# Fitting a nanobody to an acidic patch on an HD domain protein

The site on this bacterial HD domain-containing protein poses a problem of solvation. It is rich in carboxylates and exposed backbone, with a few nonpolar side chains alongside, and a binder has to compensate each polar group it takes away from water. All structures and binding effects described here are computed, and none has been measured.

Target: MATLEQAIAFAAKQHAGQVDKANAPYILHPLRVMLNVPNIEHKIIAVLHDVLEDTETSIEDLQALGFQPHIIEAIVALTKQKVSHEYKPLNGPYKTLWRVL

Starting nanobody: EVQLVESGGGLVQPGGSLRLSCAASGYTVSDVRNGWYRQAPGKGREFVAAISSSGRIKYADSVKGRFTISRDNSKNTVYLQMNSLRAEDTAVYYCAARASPFTRTYYWGQGTQVTVSS

Here is the predicted structure of the unmutated complex.
Amino acid sequence: MATLEQAIAFAAKQHAGQVDKANAPYILHPLRVMLNVPNIEHKIIAVLHDVLEDTETSIEDLQALGFQPHIIEAIVALTKQKVSHEYKPLNGPYKTLWRVL
Amino acid sequence: EVQLVESGGGLVQPGGSLRLSCAASGYTVSDVRNGWYRQAPGKGREFVAAISSSGRIKYADSVKGRFTISRDNSKNTVYLQMNSLRAEDTAVYYCAARASPFTRTYYWGQGTQVTVSS
């Protein structure tokens, strides 16, 4: 079972060299979101929330690292919501996470 | 039908510059991750640069500071500006577009040759 440390390390590796609009290292964004959420599972989802959209990471990569299916499903759901042109707020257990993203 | 057409390759002396273009059709370049890859003779294809749908950019360490990826949404085109070219940059350069954020499936162009030689 993958750990928070493994999620942080993977996110840092995948986002390495990317910058935000202010030309700061992009990894600072998922780390900031991670620190603003309350529990370990939400922190894992937060730190990984952009890897599918912004890096070469696939669902198979996340599975191979040992992340549980419900964590991967949450990341997929967040990615689908971000790529949709229609606004749809998240409901259920990840509602608070969307607000800090 | 998705098509990617690279242009702008050629022969250049060390220290020179080239700008590669990737004209895309069948999709909108700002909706997906687009990238440049290269393949030198006898070697595997290697990552050069990418720009995500949200505008996040990544470079291979070997090209940082010399190459710049960009896109022009009005022309549906992705660019690679290559400055300070070196002999080791000699390769066929491929434009690639990621088919979805959930898989490693890519659409590929046919490639354009870049040769850096004195």
């Amino acid at each position: 079972m993958a750990t928070l440390e493994q999620a942080i390390a993977f996110a840092a590796k995948q986002h390495a060299g990317q910058v935000d609009k202010a030309n700061a290292p992009y990894i600072l964004h998922p780390l900031r979101v991670m620190l603003n959420v309350p529990n370990i599972e939400h922190k894992i989802i937060a730190v990984l929330h952009d890897v599918l959209e912004d890096t070469e990471t696939s669902i198979e990569d996340l599975q191979a690292l040992g992340f549980q299916p419900h964590i991967i499903e949450a990341i997929v759901a967040l990615t689908k919501q971000k790529v949709s042109h229609e606004y749809k707020p998240l409901n259920g257990p990840y509602k608070t996470l969307w607000r800090v993203l | 039908e998705v098509q990617l057409v690279e242009s702008g390759g050629g022969l250049v002396q060390p220290g020179g510059s080239l700008r590669l273009s990737c004209a895309a059709s069948g999709y909108t370049v700002s909706d997906v991750r687009n990238g440049w890859y290269r393949q030198a003779p006898g070697k595997g294809r290697e990552f050069v640069a990418a720009i995500s749908s949200s505008g996040r950019i990544k470079y291979a360490d070997s090209v940082k500071g010399r190459f710049t990826i960009s896109r022009d949404n009005s022309k549906n085109t992705v660019y690679l500006q290559m400055n300070s070219l070196r002999a080791e940059d000699t390769a066929v350069y491929y434009c690639a577009a990621r088919a979805s954020p959930f898989t490693r499936t890519y659409y590929w162009g046919q490639g354009t040759q870049v040769t850096v030689s004195s």

Numbering runs sequentially along each chain, without an antibody scheme. At the outset, the binder's CDR2 hydrogen-bonds to target E53 and D54, its R33 and Y37 engage target E56, and its CDR3 lies against the nonpolar patch around target L52. Each variant is compared with the working design, the best so far.

## F102L

For F102L, the model expects binding to hold. The CDR3 phenylalanine rests against target L52, I59, V76, T79 and K80, whereas leucine reaches only the last three. Binder R33 and R104 pick up contacts elsewhere, which may offset the smaller footprint. With no clear gain, F102 stays.

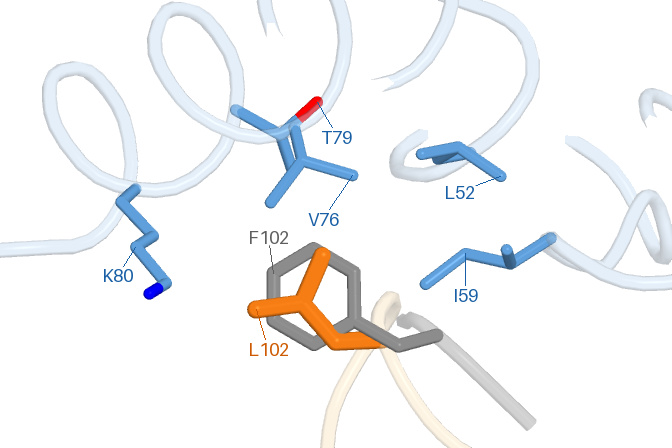
F102L beside target L52, I59, V76, T79 and K80, with the old side chain gray, the new one orange and target residues blue. Only one of the repeated predictions is pictured each time, with dashes for its possible hydrogen bonds; only those that persist from model to model count as bonds in the text.

## R104P

R104P, when placed in the working design, shifts predicted binding unfavorably. This CDR3 arginine forms a salt bridge with target D61, and the proline variant cannot be placed reliably on the target. Either the lost charge or proline's constraint on the backbone could be responsible. R104 is retained.

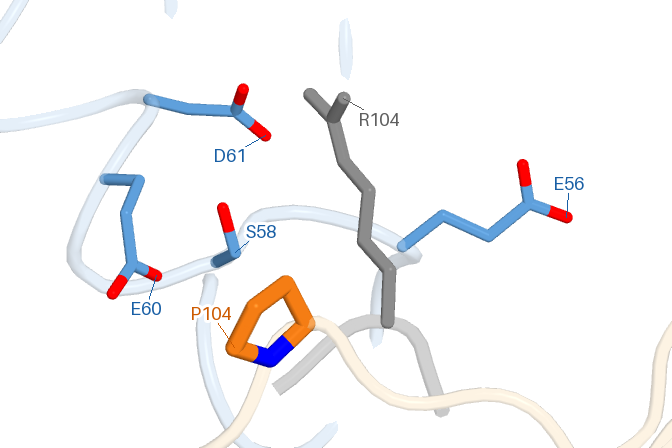
R104P with target E56, S58, E60 and D61.

## S54V

For the S54V variant, the computed strength of binding shrinks sharply. The CDR2 serine hydrogen-bonds to target D54, and with valine the model finds no convincing arrangement of the complex. A branched hydrocarbon offers the carboxylate nothing in exchange for water, a likely reason for the loss. The serine stays.

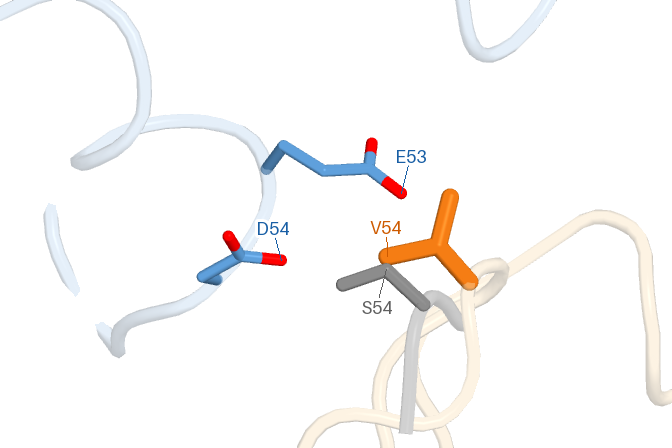
S54V near target E53 and D54.

## A99L

After A99L, the binder is predicted to show a large gain in affinity. Neither alanine nor leucine at this CDR3 position touches the target consistently, and the only addition is binder R104 settling against target E60. Leucine may brace the loop, but the contacts do not explain so large an effect. L99 enters the working design.

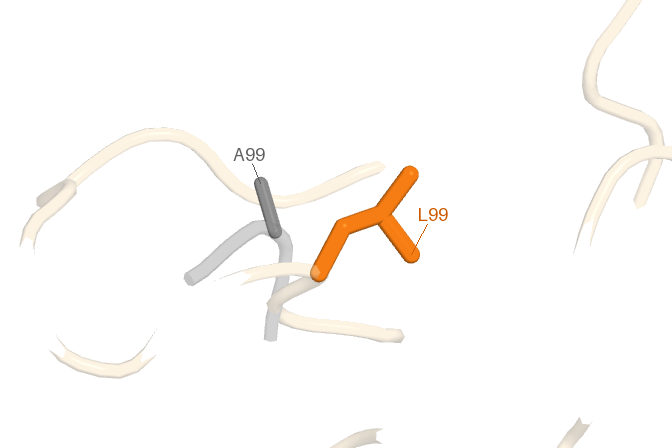
A99L, with no target residue close enough to be drawn.

## Y106R

Following Y106R, the modelled complex is less stable. The CDR3 tyrosine only grazes target E56, while arginine forms a salt bridge with it. That looks attractive, but binder R33 already pairs with this glutamate, and a second cation may crowd or repel the first. The mutation is set aside.

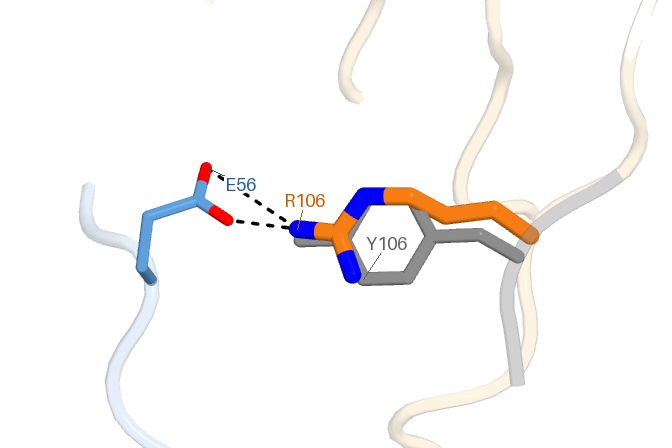
Y106R next to target E56.

## I57T

The binder with I57T is expected to bind less avidly than the working design. Both side chains at this CDR2 position merely brush target G17 and Q18, so the contacts give no explanation. I57 remains.

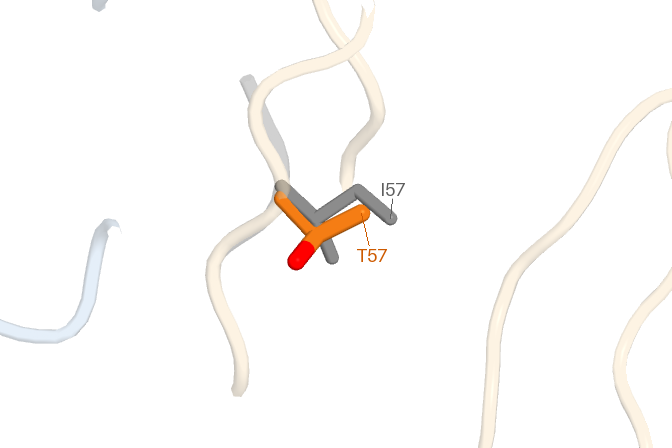
I57T, shown without target residues because none is close enough.

## R33Y

For R33Y, the model expects binding to rise. The CDR1 arginine lies against target T55 and E56, forming a salt bridge with the latter. Tyrosine gives up the ion pair but extends the packing to target D54. Covering this stretch with a ring may be worth more than a charge that is costly to desolvate. Y33 joins L99 in the working design.

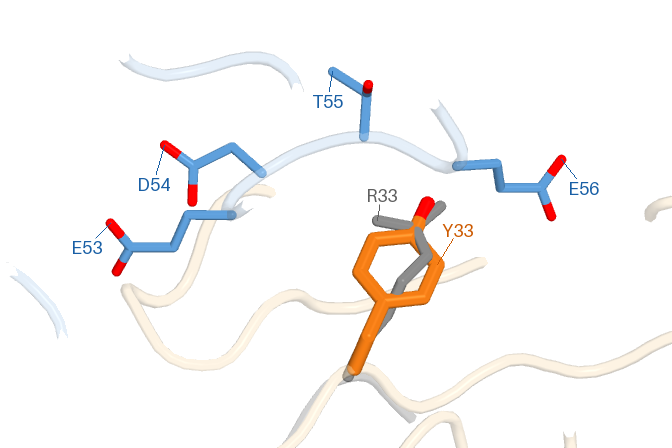
R33Y alongside target E53, D54, T55 and E56.

## S52T

S52T shifts predicted binding very unfavorably. In CDR2, threonine preserves both the serine's hydrogen bond and its packing with target D54, so the trouble appears nearby. Binder Y33 gains a hydrogen bond to target E56 but comes away from D54 and T55, and binder F102 loses target L52. The extra methyl group probably disturbs a close fit, and S52 is kept.

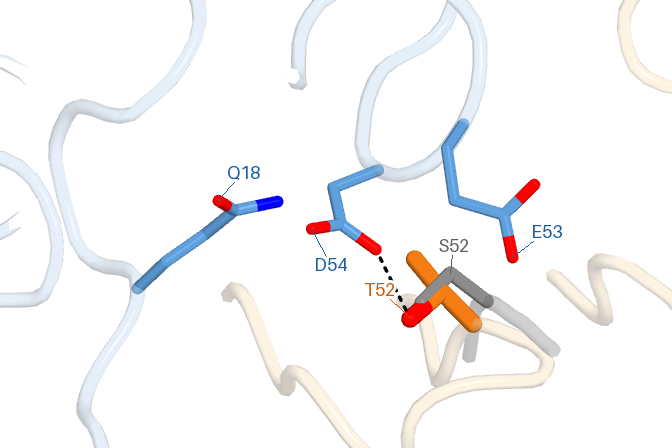
S52T among target Q18, E53, D54 and T55.

## F102L again

For F102L in the current background, the computed strength of binding persists. Leucine again keeps target V76, T79 and K80 while giving up L52 and I59, and this time binder P101 reaches target V83. An aromatic ring seems dispensable here, although removing it brings no advantage and F102 stays.

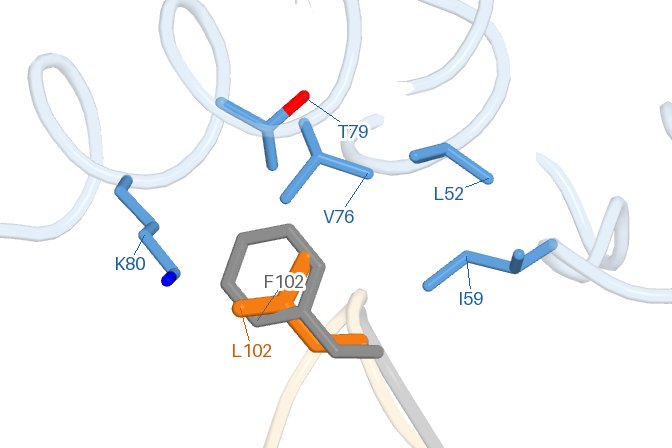
F102L against target L52, I59, V76, T79 and K80.

## P101H

After P101H, the binder is predicted to show a large loss in affinity. The CDR3 proline sits against target L52 and T79. Histidine keeps T79 but trades L52 for E53 and V83, and binder R98 and R104 rearrange their contacts. Proline probably supplies both a compact nonpolar surface and a fixed loop shape, which the new contacts cannot replace. It is retained.

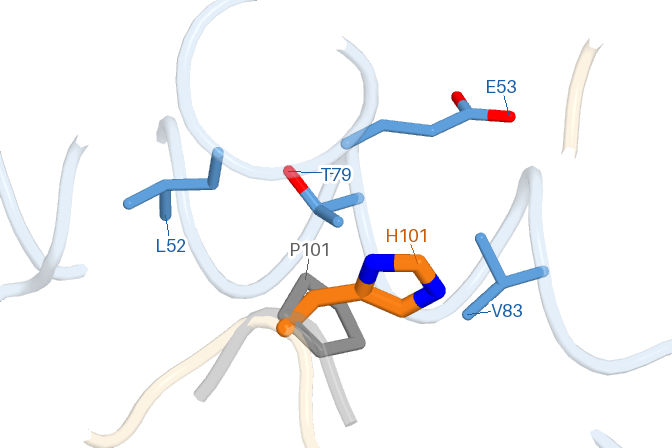
P101H with target L52, E53, T79 and V83.

## F102Y

Following F102Y, the modelled complex is far less stable. Tyrosine adds a hydrogen bond to the backbone of target K80 and loses the contact with target L52, while binder R104 gains bonds to target S58 and D61. Leucine also loses L52 without penalty, so the likelier cause is the hydroxyl, whose length and polarity may not suit this patch. The working design keeps F102.

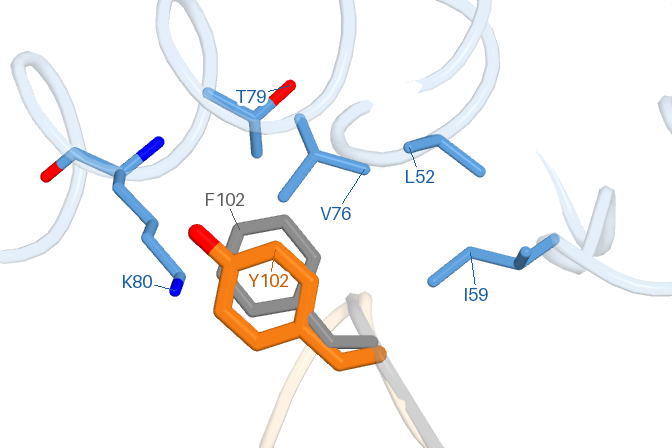
F102Y beside target L52, I59, V76, T79 and K80.

## S54D

The binder with S54D should, by prediction, bind less avidly than the working design. The serine's hydrogen bond to target D54 gives way to a carboxylate close to target D50, E53 and D54. A new salt bridge with target K82 apparently cannot repay the lost bond and the repulsion, so the mutation is dropped.

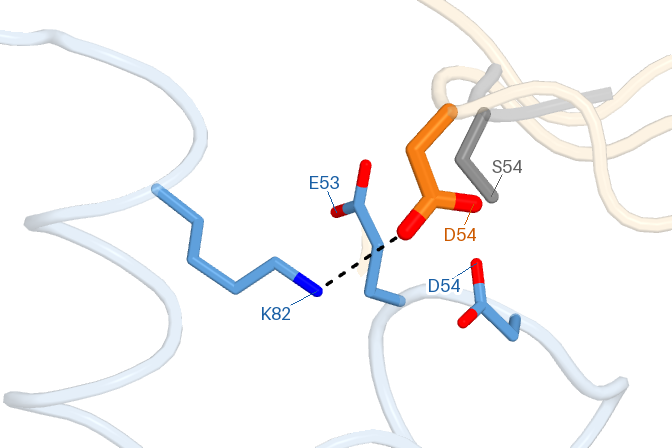
S54D near target E53, D54 and K82.

## S54Y

For S54Y, the model expects binding to fall. Tyrosine leans on target E53 and hydrogen-bonds to the backbone of target K82, and binder R56 gains a salt bridge with target D54. Like valine and aspartate, though, it fails to reproduce the serine's own bond to D54, which suggests that a short donor is what matters. S54 stays.

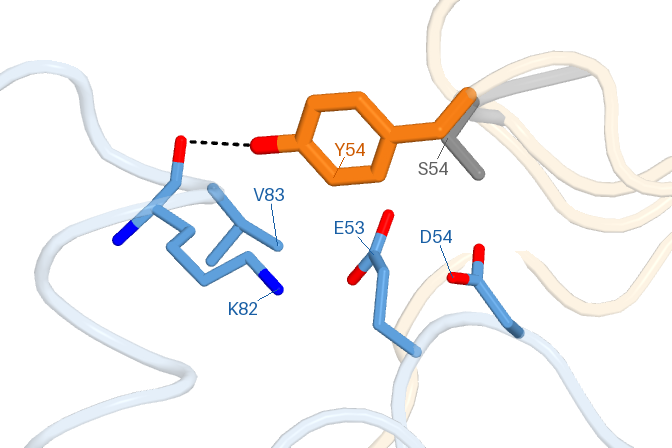
S54Y with target E53, D54, K82 and V83.

## S52D

S52D, when placed in the working design, shifts predicted binding strongly for the worse. The serine is a hydrogen-bond donor to target D54, and the aspartate variant yields no trustworthy complex. It would presumably force two carboxylates together in a space already too tight for threonine. S52 is retained.

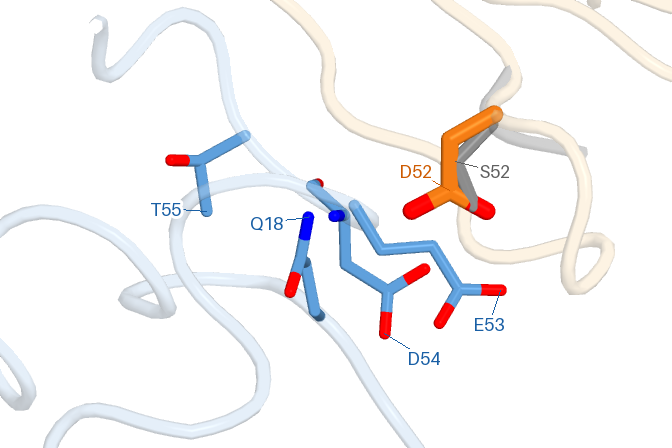
S52D laid onto the earlier design's pose, with target Q18, E53, D54 and T55.

## Y106R again

For the Y106R variant, the computed strength of binding now grows. As before, a glancing contact becomes a salt bridge with target E56. In addition, binder Y33 hydrogen-bonds to both the side chain and backbone of E56, and framework Y37 rests against it. The two backgrounds differ only by R33Y, so arginine at 106 seems to pay off once the competing arginine is gone. R106 is carried forward.

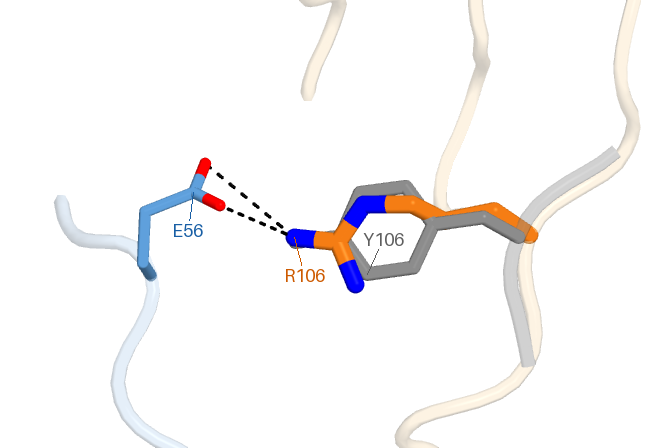
Y106R alongside target E56.

## R106N

After R106N, the binder is predicted to show a large loss in affinity. Asparagine, shorter and neutral, makes no lasting contact with the target. With the salt bridge to target E56 go the backbone bond from binder Y33 and the packing of Y37, suggesting that arginine organizes this cluster. New bonds from binder R104 to target S58 and D61 do not rescue it, and R106 stays.

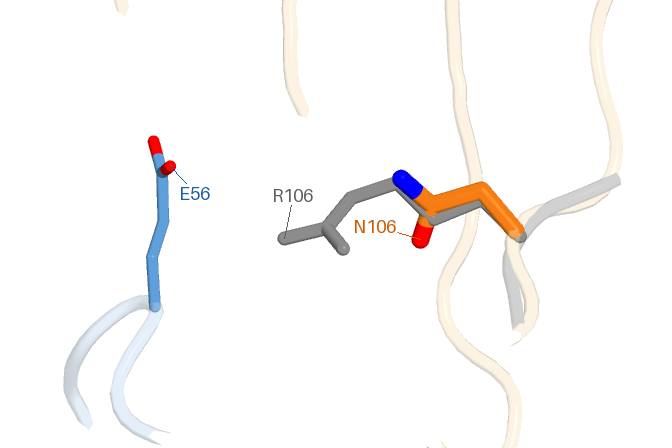
R106N next to target E56.

## R106S

Following R106S, the modelled complex is less stable. Serine likewise fails to engage target E56, and the neighboring contacts change just as they do with asparagine. Both results point to a need for reach and positive charge, though the contacts do not say why serine costs less. R106 is retained.

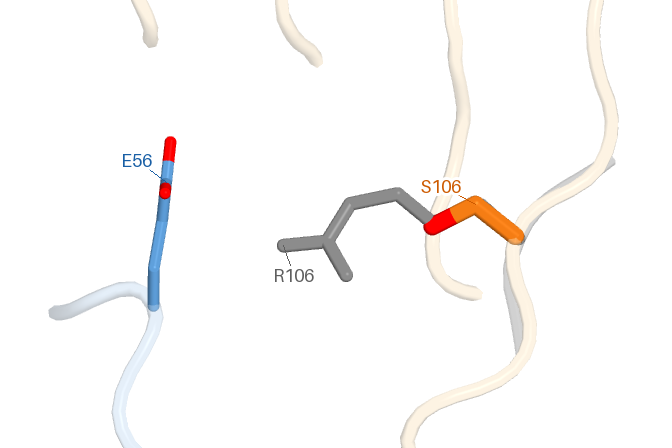
R106S near target E56.

## What the predictions favor at this site

The best design carries R33Y, A99L and Y106R. It is predicted to bind far better than the starting nanobody, and its interface is modelled with confidence.

Final nanobody: EVQLVESGGGLVQPGGSLRLSCAASGYTVSDVYNGWYRQAPGKGREFVAAISSSGRIKYADSVKGRFTISRDNSKNTVYLQMNSLRAEDTAVYYCAARLSPFTRTRYWGQGTQVTVSS

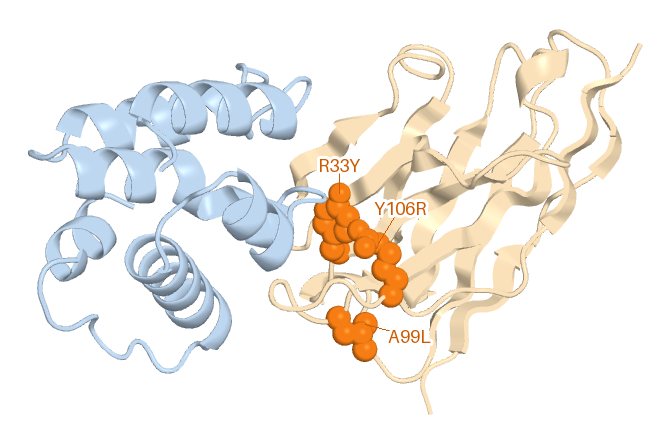
The final complex, with the target pale blue, the binder pale orange and side chains that differ from the start as orange spheres.

Around target E56, the predictions favor a single arginine, at binder position 106, supported by the aromatic rings of Y33, Y37 and F47. At target D54 they favor small hydroxyl donors, with serines at binder positions 52 and 54. Neighboring S53 bonds to target E53, and R56, K58 and R98 engage the target backbone, though these positions are untested.

The patch formed by target L52, I59, V76, T79 and K80 is best served by proline at binder position 101 and a nonpolar residue, phenylalanine or leucine, at 102. The model also prefers R104 to proline, I57 to threonine, and leucine at 99, although the last two barely meet the target, if at all.

The things to avoid are added bulk or negative charge facing target D54, polar rings at binder positions 101 and 102, and arginines at both 33 and 106. In these predictions, the value of a new hydrogen bond or salt bridge depends on what surrounds it and what it displaces.